Minibinder mutants against a dinitrogenase iron-molybdenum cofactor biosynthesis protein

Bacterial target, possibly one domain of the protein: MSIMKVAISVTKAGNDATLEMRFGRCPYFAVYDSDTQAYEWFENSGIKAASGAGTGASQALLDRGVEVVISGQFGPKAAQILNSAKVKMLLAPADLPLAETIAKWQAGNLKEYAIQRY

Starting binder: SDEELVERMKAVIRRRRVGDQNAAVEVVREFYRATGSREAAYKLLKYLFDDDEEAALRALEVVMR

The predicted pose of the binder on its target:
Amino acid sequence: MSIMKVAISVTKAGNDATLEMRFGRCPYFAVYDSDTQAYEWFENSGIKAASGAGTGASQALLDRGVEVVISGQFGPKAAQILNSAKVKMLLAPADLPLAETIAKWQAGNLKEYAIQRY
Amino acid sequence: SDEELVERMKAVIRRRRVGDQNAAVEVVREFYRATGSREAAYKLLKYLFDDDEEAALRALEVVMR
Repeated sequence: MSIMKVAISVTKAGNDATLEMRFGRCPYFAVYDSDTQAYEWFENSGIKAASGAGTGASQALLDRGVEVVISGQFGPKAAQILNSAKVKMLLAPADLPLAETIAKWQAGNLKEYAIQRY
Repeated sequence: SDEELVERMKAVIRRRRVGDQNAAVEVVREFYRATGSREAAYKLLKYLFDDDEEAALRALEVVMR
């Protein structure tokens, strides 16, 4: 089954965005549709949440049918939710340009985040 | 100061996300071993975990072992 939608935590809306390190506190998500090769951007409403930022961000991506998420780091609550929904979590360097991030994903050059217990 | 050190370590963590699912936490462990600063290590973990204080405190216990 081919992957259809990939979310990336990013600094801003737009093709000139770069990867954000923190999944739950990023200002925007970019959603790449591998069939159309187009992006949509949306604001992460969780960026200002007092608590549960990772939970809210995860739910927003699940509502959009995302199958893969790329970020610099995942918090434990976000990782639990995304993993239980069978969303693949991949790591990329912070500040990497959006287009380069997608190119690395397409080439199979991003490492998978593995769930850790704390 | 601890604040300057924390900011520099955030930059180090941003660069070291290669090959290891816990690489960022291991950077914090190395930092703690070098400095002995619980407070700075906690601030780094909280930052990494989307400001989740409970998760940061649990990880700090692991880091200090």

All structures and binding outcomes here are predicted by computer, not measured.

1. Arg17His + Gln21Pro + Asn22Gly. Binder Arg17, in helix 1, contacts target Met21 and hydrogen-bonds to the target's Gly72 backbone. In the following loop, Gln21 meets target Tyr113, Ala114 and Gln116, and Asn22 hydrogen-bonds to that Gln116. The mutant comes out about level in the prediction, so the starting binder remains the working design. His17 only grazes target Pro93 and Ala94, Pro21 rests on target Leu91 and Tyr113, and Gly22 makes no lasting contact. Gains and losses may cancel.

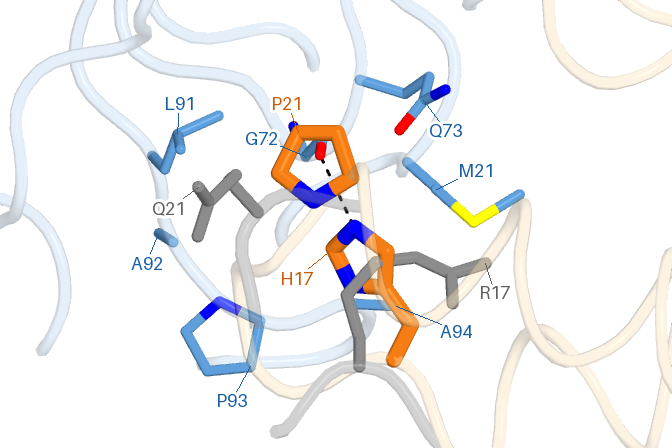
Gln21Pro and Arg17His near target Met21, Gly72 and Leu91 to Ala94, with the old binder overlaid on the new pose (old side chains gray, new orange, target blue). These views use one predicted model apiece and draw its polar contacts as dashes; the text follows the consensus of the predictions, so the two can differ.

2. Gln21Arg. The binder's loop glutamine lies against target Tyr113, Ala114 and Gln116. The prediction puts this mutant far behind, with no reliable binding pose. A longer, charged side chain may be hard to accommodate here.

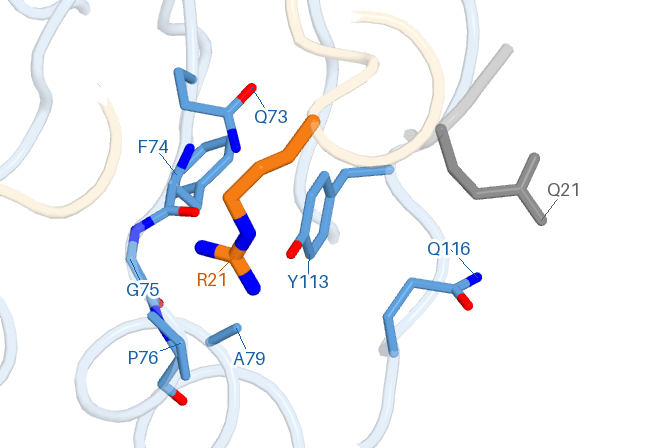
Gln21Arg overlaid on the earlier pose, with target Gln73 to Pro76, Tyr113 and Gln116.

3. Asp50Gly. Binder Asp50, just after helix 3, sits against target Gly24 and hydrogen-bonds to its backbone. The mutant falls far behind, and its predicted placement is uncertain. Glycine has no side chain to accept a hydrogen bond and may also loosen the loop.

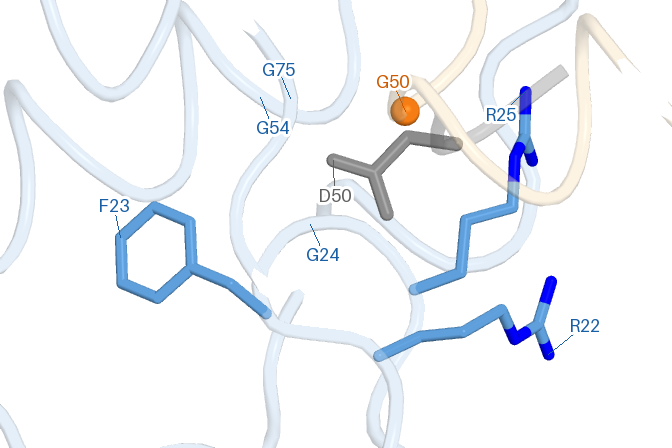
Asp50Gly beside target Arg22 to Arg25.

4. Arg14Phe. From helix 1, binder Arg14 contacts target Ala94 and forms a salt bridge with target Asp95. Phenylalanine comes out behind in the prediction, without a dependable pose. Losing the charge pair is the likely cost.

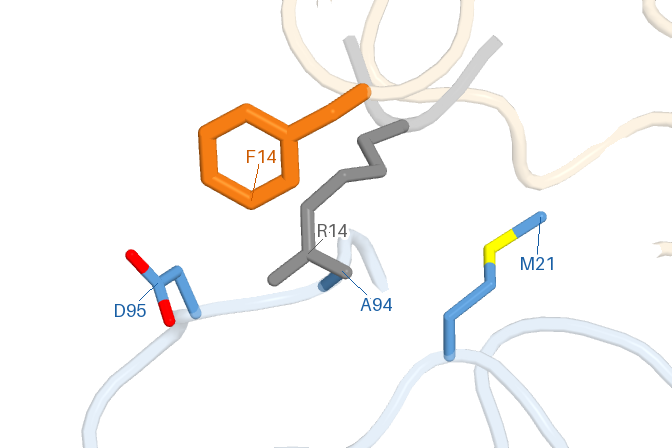
Arg14Phe with target Met21, Ala94 and Asp95.

5. Arg14Asp + Asn22Glu + Asp50Asn. The original binder residues bond to target Asp95, Gln116 and Gly24, respectively. Together the mutations land far behind, and the prediction settles on no clear arrangement. Asp14 could repel target Asp95, but no single mutation can be blamed.

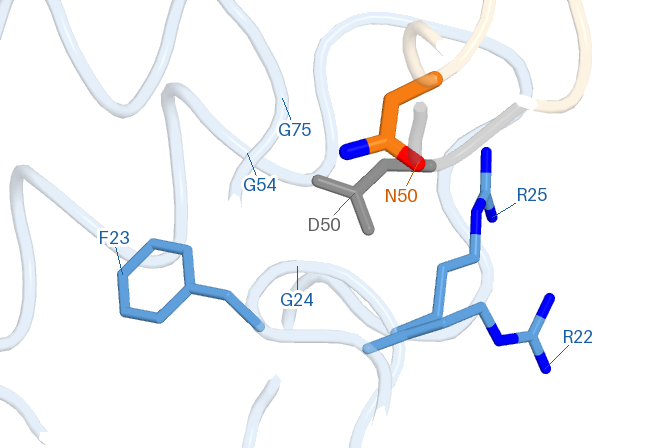
Asp50Asn near target Arg22 to Arg25.

6. Arg14Trp. This again replaces the binder arginine that meets target Ala94 and Asp95. The mutant trails the working design, and its modelled pose is doubtful. As with phenylalanine, aromatic surface seems a poor substitute for positive charge.

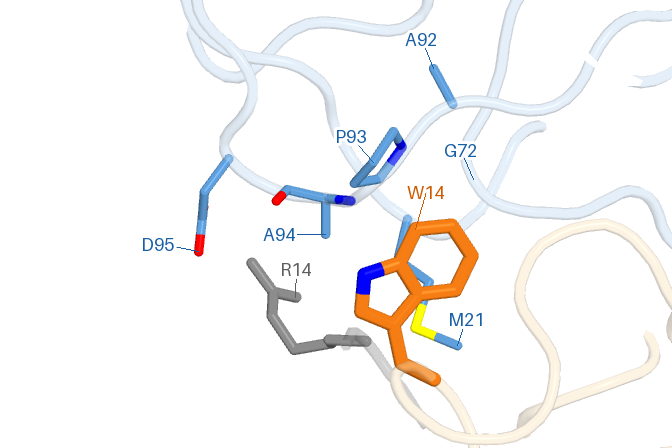
Arg14Trp with target Met21 and Ala92 to Asp95.

7. Ile13Trp + Leu48Tyr + Arg58Ser. Binder Ile13 (helix 1) rests on target Met21, Leu48 (helix 3) brushes target Met21, Gln73 and Gly75, and Arg58 (helix 4) lies against target Tyr118. The combination comes out behind in the prediction and cannot be placed with confidence. The larger rings may crowd target Met21, or serine may fall short of target Tyr118.

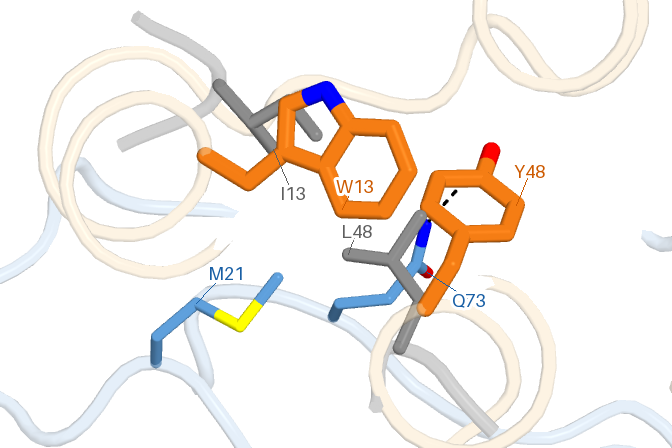
Leu48Tyr and Ile13Trp around target Met21 and Gln73.

8. Arg14Tyr + Arg17Gly + Lys43Arg. Binder Arg14 pairs with target Asp95, Arg17 contacts target Met21 and Gly72, and Lys43 in helix 3 has no steady partner on the target. The prediction leaves the mutant behind, its position unresolved. Removing these helix 1 arginines plausibly weakens that helix's hold, though the effects cannot be separated.

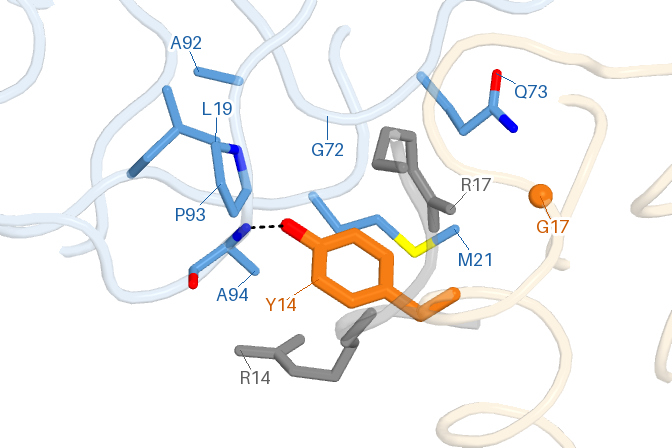
Arg14Tyr and Arg17Gly near target Met21, Gly72 and Ala92 to Ala94.

9. Arg17His + Gly19Gln + Ser37Asn. Binder Arg17 engages target Met21 and Gly72, Gly19 in the same helix skims target Lys111, and loop residue Ser37 makes no steady target contact. This mutant comes out far ahead in the prediction and becomes the working design. His17 lies against target Met21, Gly72 and Pro93, hydrogen-bonding to the target backbone at Gly72 and Ala94. Gln19 and Asn37 make no lasting target contact. Binder Gln21 gains target Leu91, Ala92 and Pro93 while leaving Ala114, and Asn22 loses its hydrogen bond to target Gln116. The compact ring bridging two target loops is an appealing explanation, but histidine did not do this in mutant 1, so its companions may matter.

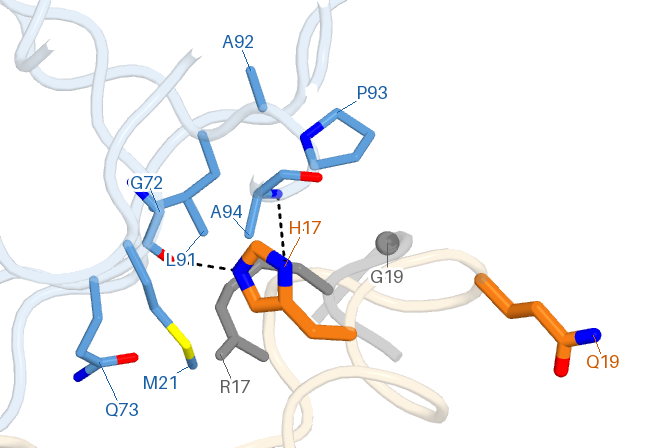
Arg17His and Gly19Gln with target Met21, Gly72 and Leu91 to Ala94.

10. Asn22Gly. Binder Asn22 now only grazes target Leu91 and Lys111 to Ala114. Glycine moves ahead in the prediction and is carried forward. It just brushes target Leu91 and Lys111, so contacts do not explain the gain. Glycine may let the loop turn with less strain.

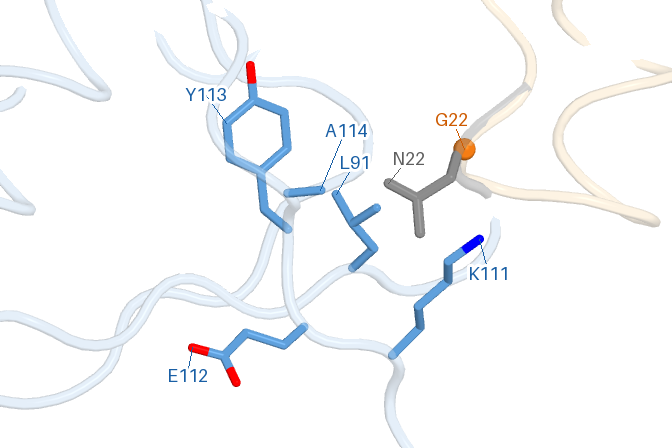
Asn22Gly beside target Leu91 and Lys111 to Ala114.

11. Gln21Leu. Binder Gln21 now lies along target Leu91, Ala92 and Pro93. The mutant drops far behind, with no trustworthy predicted pose. Although the patch is nonpolar, hydrophobicity alone seems insufficient, and leucine's branched shape may fit poorly.

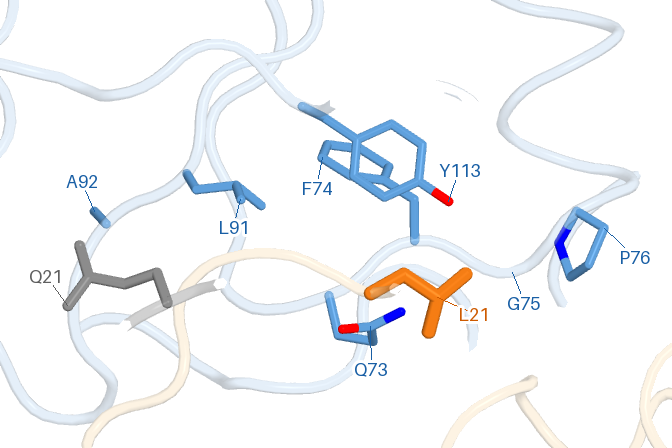
Gln21Leu overlaid on the earlier pose, with target Leu91, Ala92 and Tyr113.

12. His17Val. Binder His17 contacts target Met21, Gly72 and Pro93 and bonds to the target's Gly72 and Ala94 backbone. Valine comes out far behind in the prediction, keeping only target Met21. Binder Val18 picks up target Pro93 and Tyr47 picks up target Met21, but Gln21 leaves target Ala92 and Pro93, and Asp20 loses a salt bridge with target Lys111. Without a hydrogen-bonding side chain at 17, the neighboring loop probably slips.

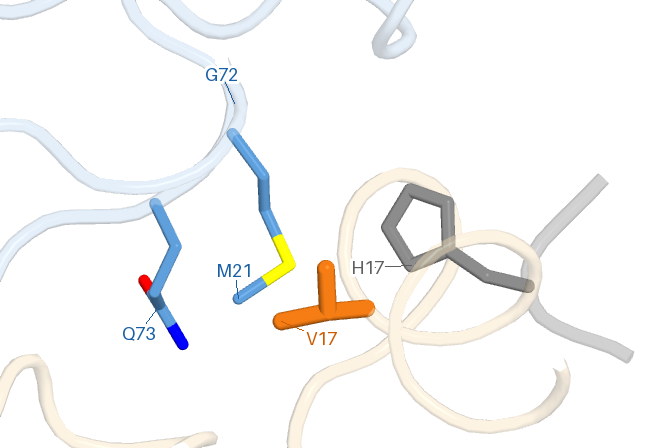
His17Val near target Met21, Gly72 and Gln73, with the old binder overlaid on the new pose.

13. Arg14Lys. Binder Arg14 still meets target Ala94 and Asp95. The prediction is essentially a tie, and arginine stays. Lysine preserves these contacts, salt bridge included, while binder Glu54 loses a salt bridge to target Lys77. Set beside the aromatic mutants, this suggests that positive charge is what counts at 14.

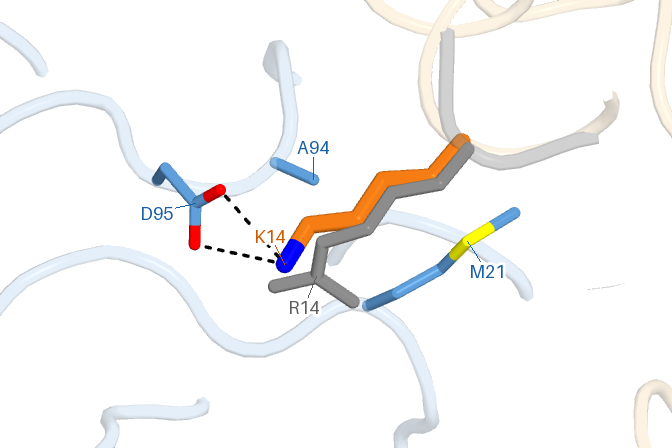
Arg14Lys with target Met21, Ala94 and Asp95.

14. Phe49Tyr. Binder Phe49, in helix 3, nestles against target Gly75, Pro76 and Tyr118. The prediction places tyrosine behind. Its ring keeps target Gly75 and Pro76, but both it and binder Arg58 lose target Tyr118. The added hydroxyl may push that target ring away.

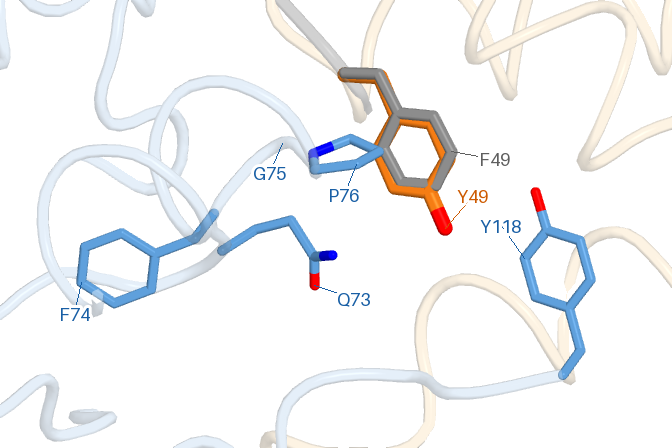
Phe49Tyr with target Gln73 to Pro76 and Tyr118.

15. Gln21Pro. The binder glutamine rests on target Leu91, Ala92 and Pro93. Proline comes out ahead in the prediction and joins the working design. It covers the same residues, and binder Tyr47 gains contact with target Met21. Since leucine fared poorly, proline's compact shape and restraint of the loop probably matter more than its nonpolar character.

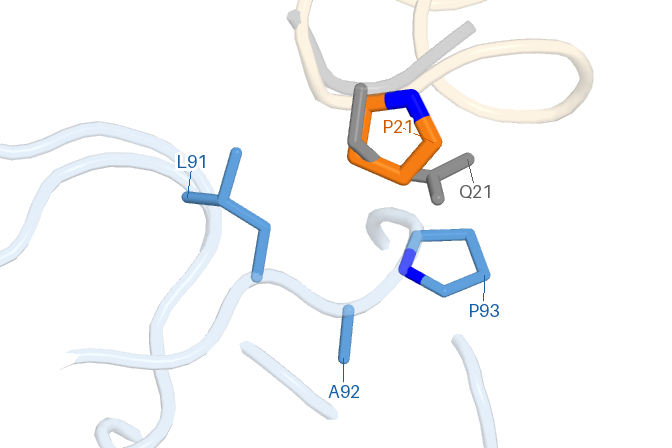
Gln21Pro against target Leu91, Ala92 and Pro93.

16. Tyr47Pro. Binder Tyr47, in helix 3, lies against target Met21 and Arg22, and its backbone hydrogen-bonds to the latter. This mutant finishes far behind in the prediction. Pro47 hardly reaches target Arg22, binder Leu48 loses target Gln73, and Phe49 loses target Gly75. Proline removes the aromatic ring and probably distorts the helix as well.

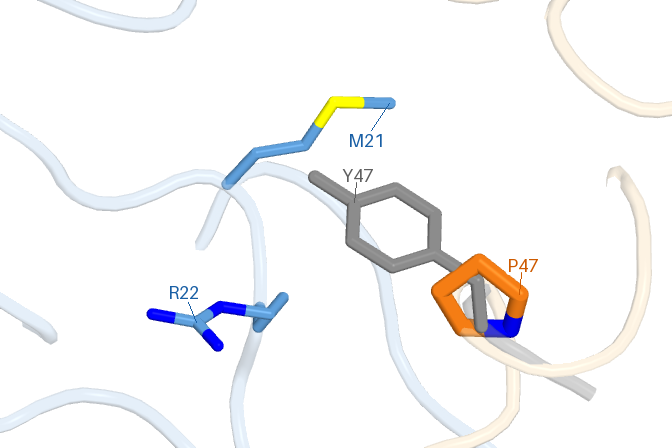
Tyr47Pro beside target Met21 and Arg22.

The best design is mutant 15, carrying Arg17His + Gly19Gln + Gln21Pro + Asn22Gly + Ser37Asn. It comes out far ahead of the starting binder in the prediction, with a confidently modelled interface.

Final binder: SDEELVERMKAVIRRRHVQDPGAAVEVVREFYRATGNREAAYKLLKYLFDDDEEAALRALEVVMR

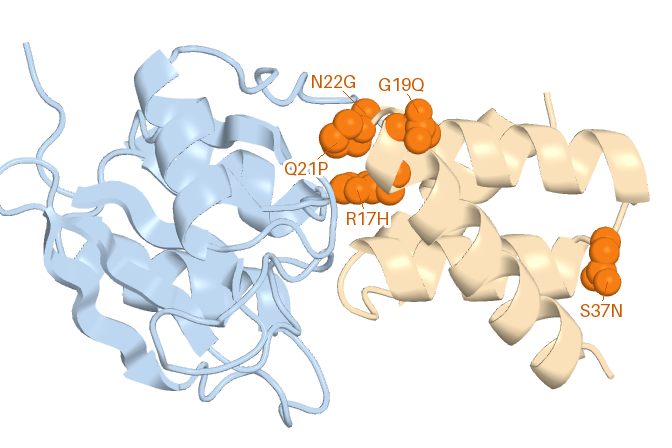
The final complex, with the target pale blue, the binder pale orange and side chains that differ from the start as orange spheres.

In helix 1 and its loop, the predictions favor arginine or lysine at binder position 14, facing target Asp95, and histidine at 17, bonding to the target's Gly72 and Ala94 backbone. They favor proline at 21 against target Leu91 to Pro93, followed by glycine at 22.

Further along the binder, they favor keeping Tyr47 on target Met21 and Arg22, Phe49 on target Gly75, Pro76 and Tyr118, and Asp50 at the target's Gly24 backbone. The model also pairs binder Asp20 with target Lys111, Asp51 with target Arg22 and Arg25, and Asp52 with target Lys77, while helix 4 covers target Pro76 and Tyr118. No mutant tests those contacts individually.

The predictions argue against aromatics at binder position 14, valine at 17, arginine or leucine at 21, proline at 47, tyrosine at 49 and glycine at 50.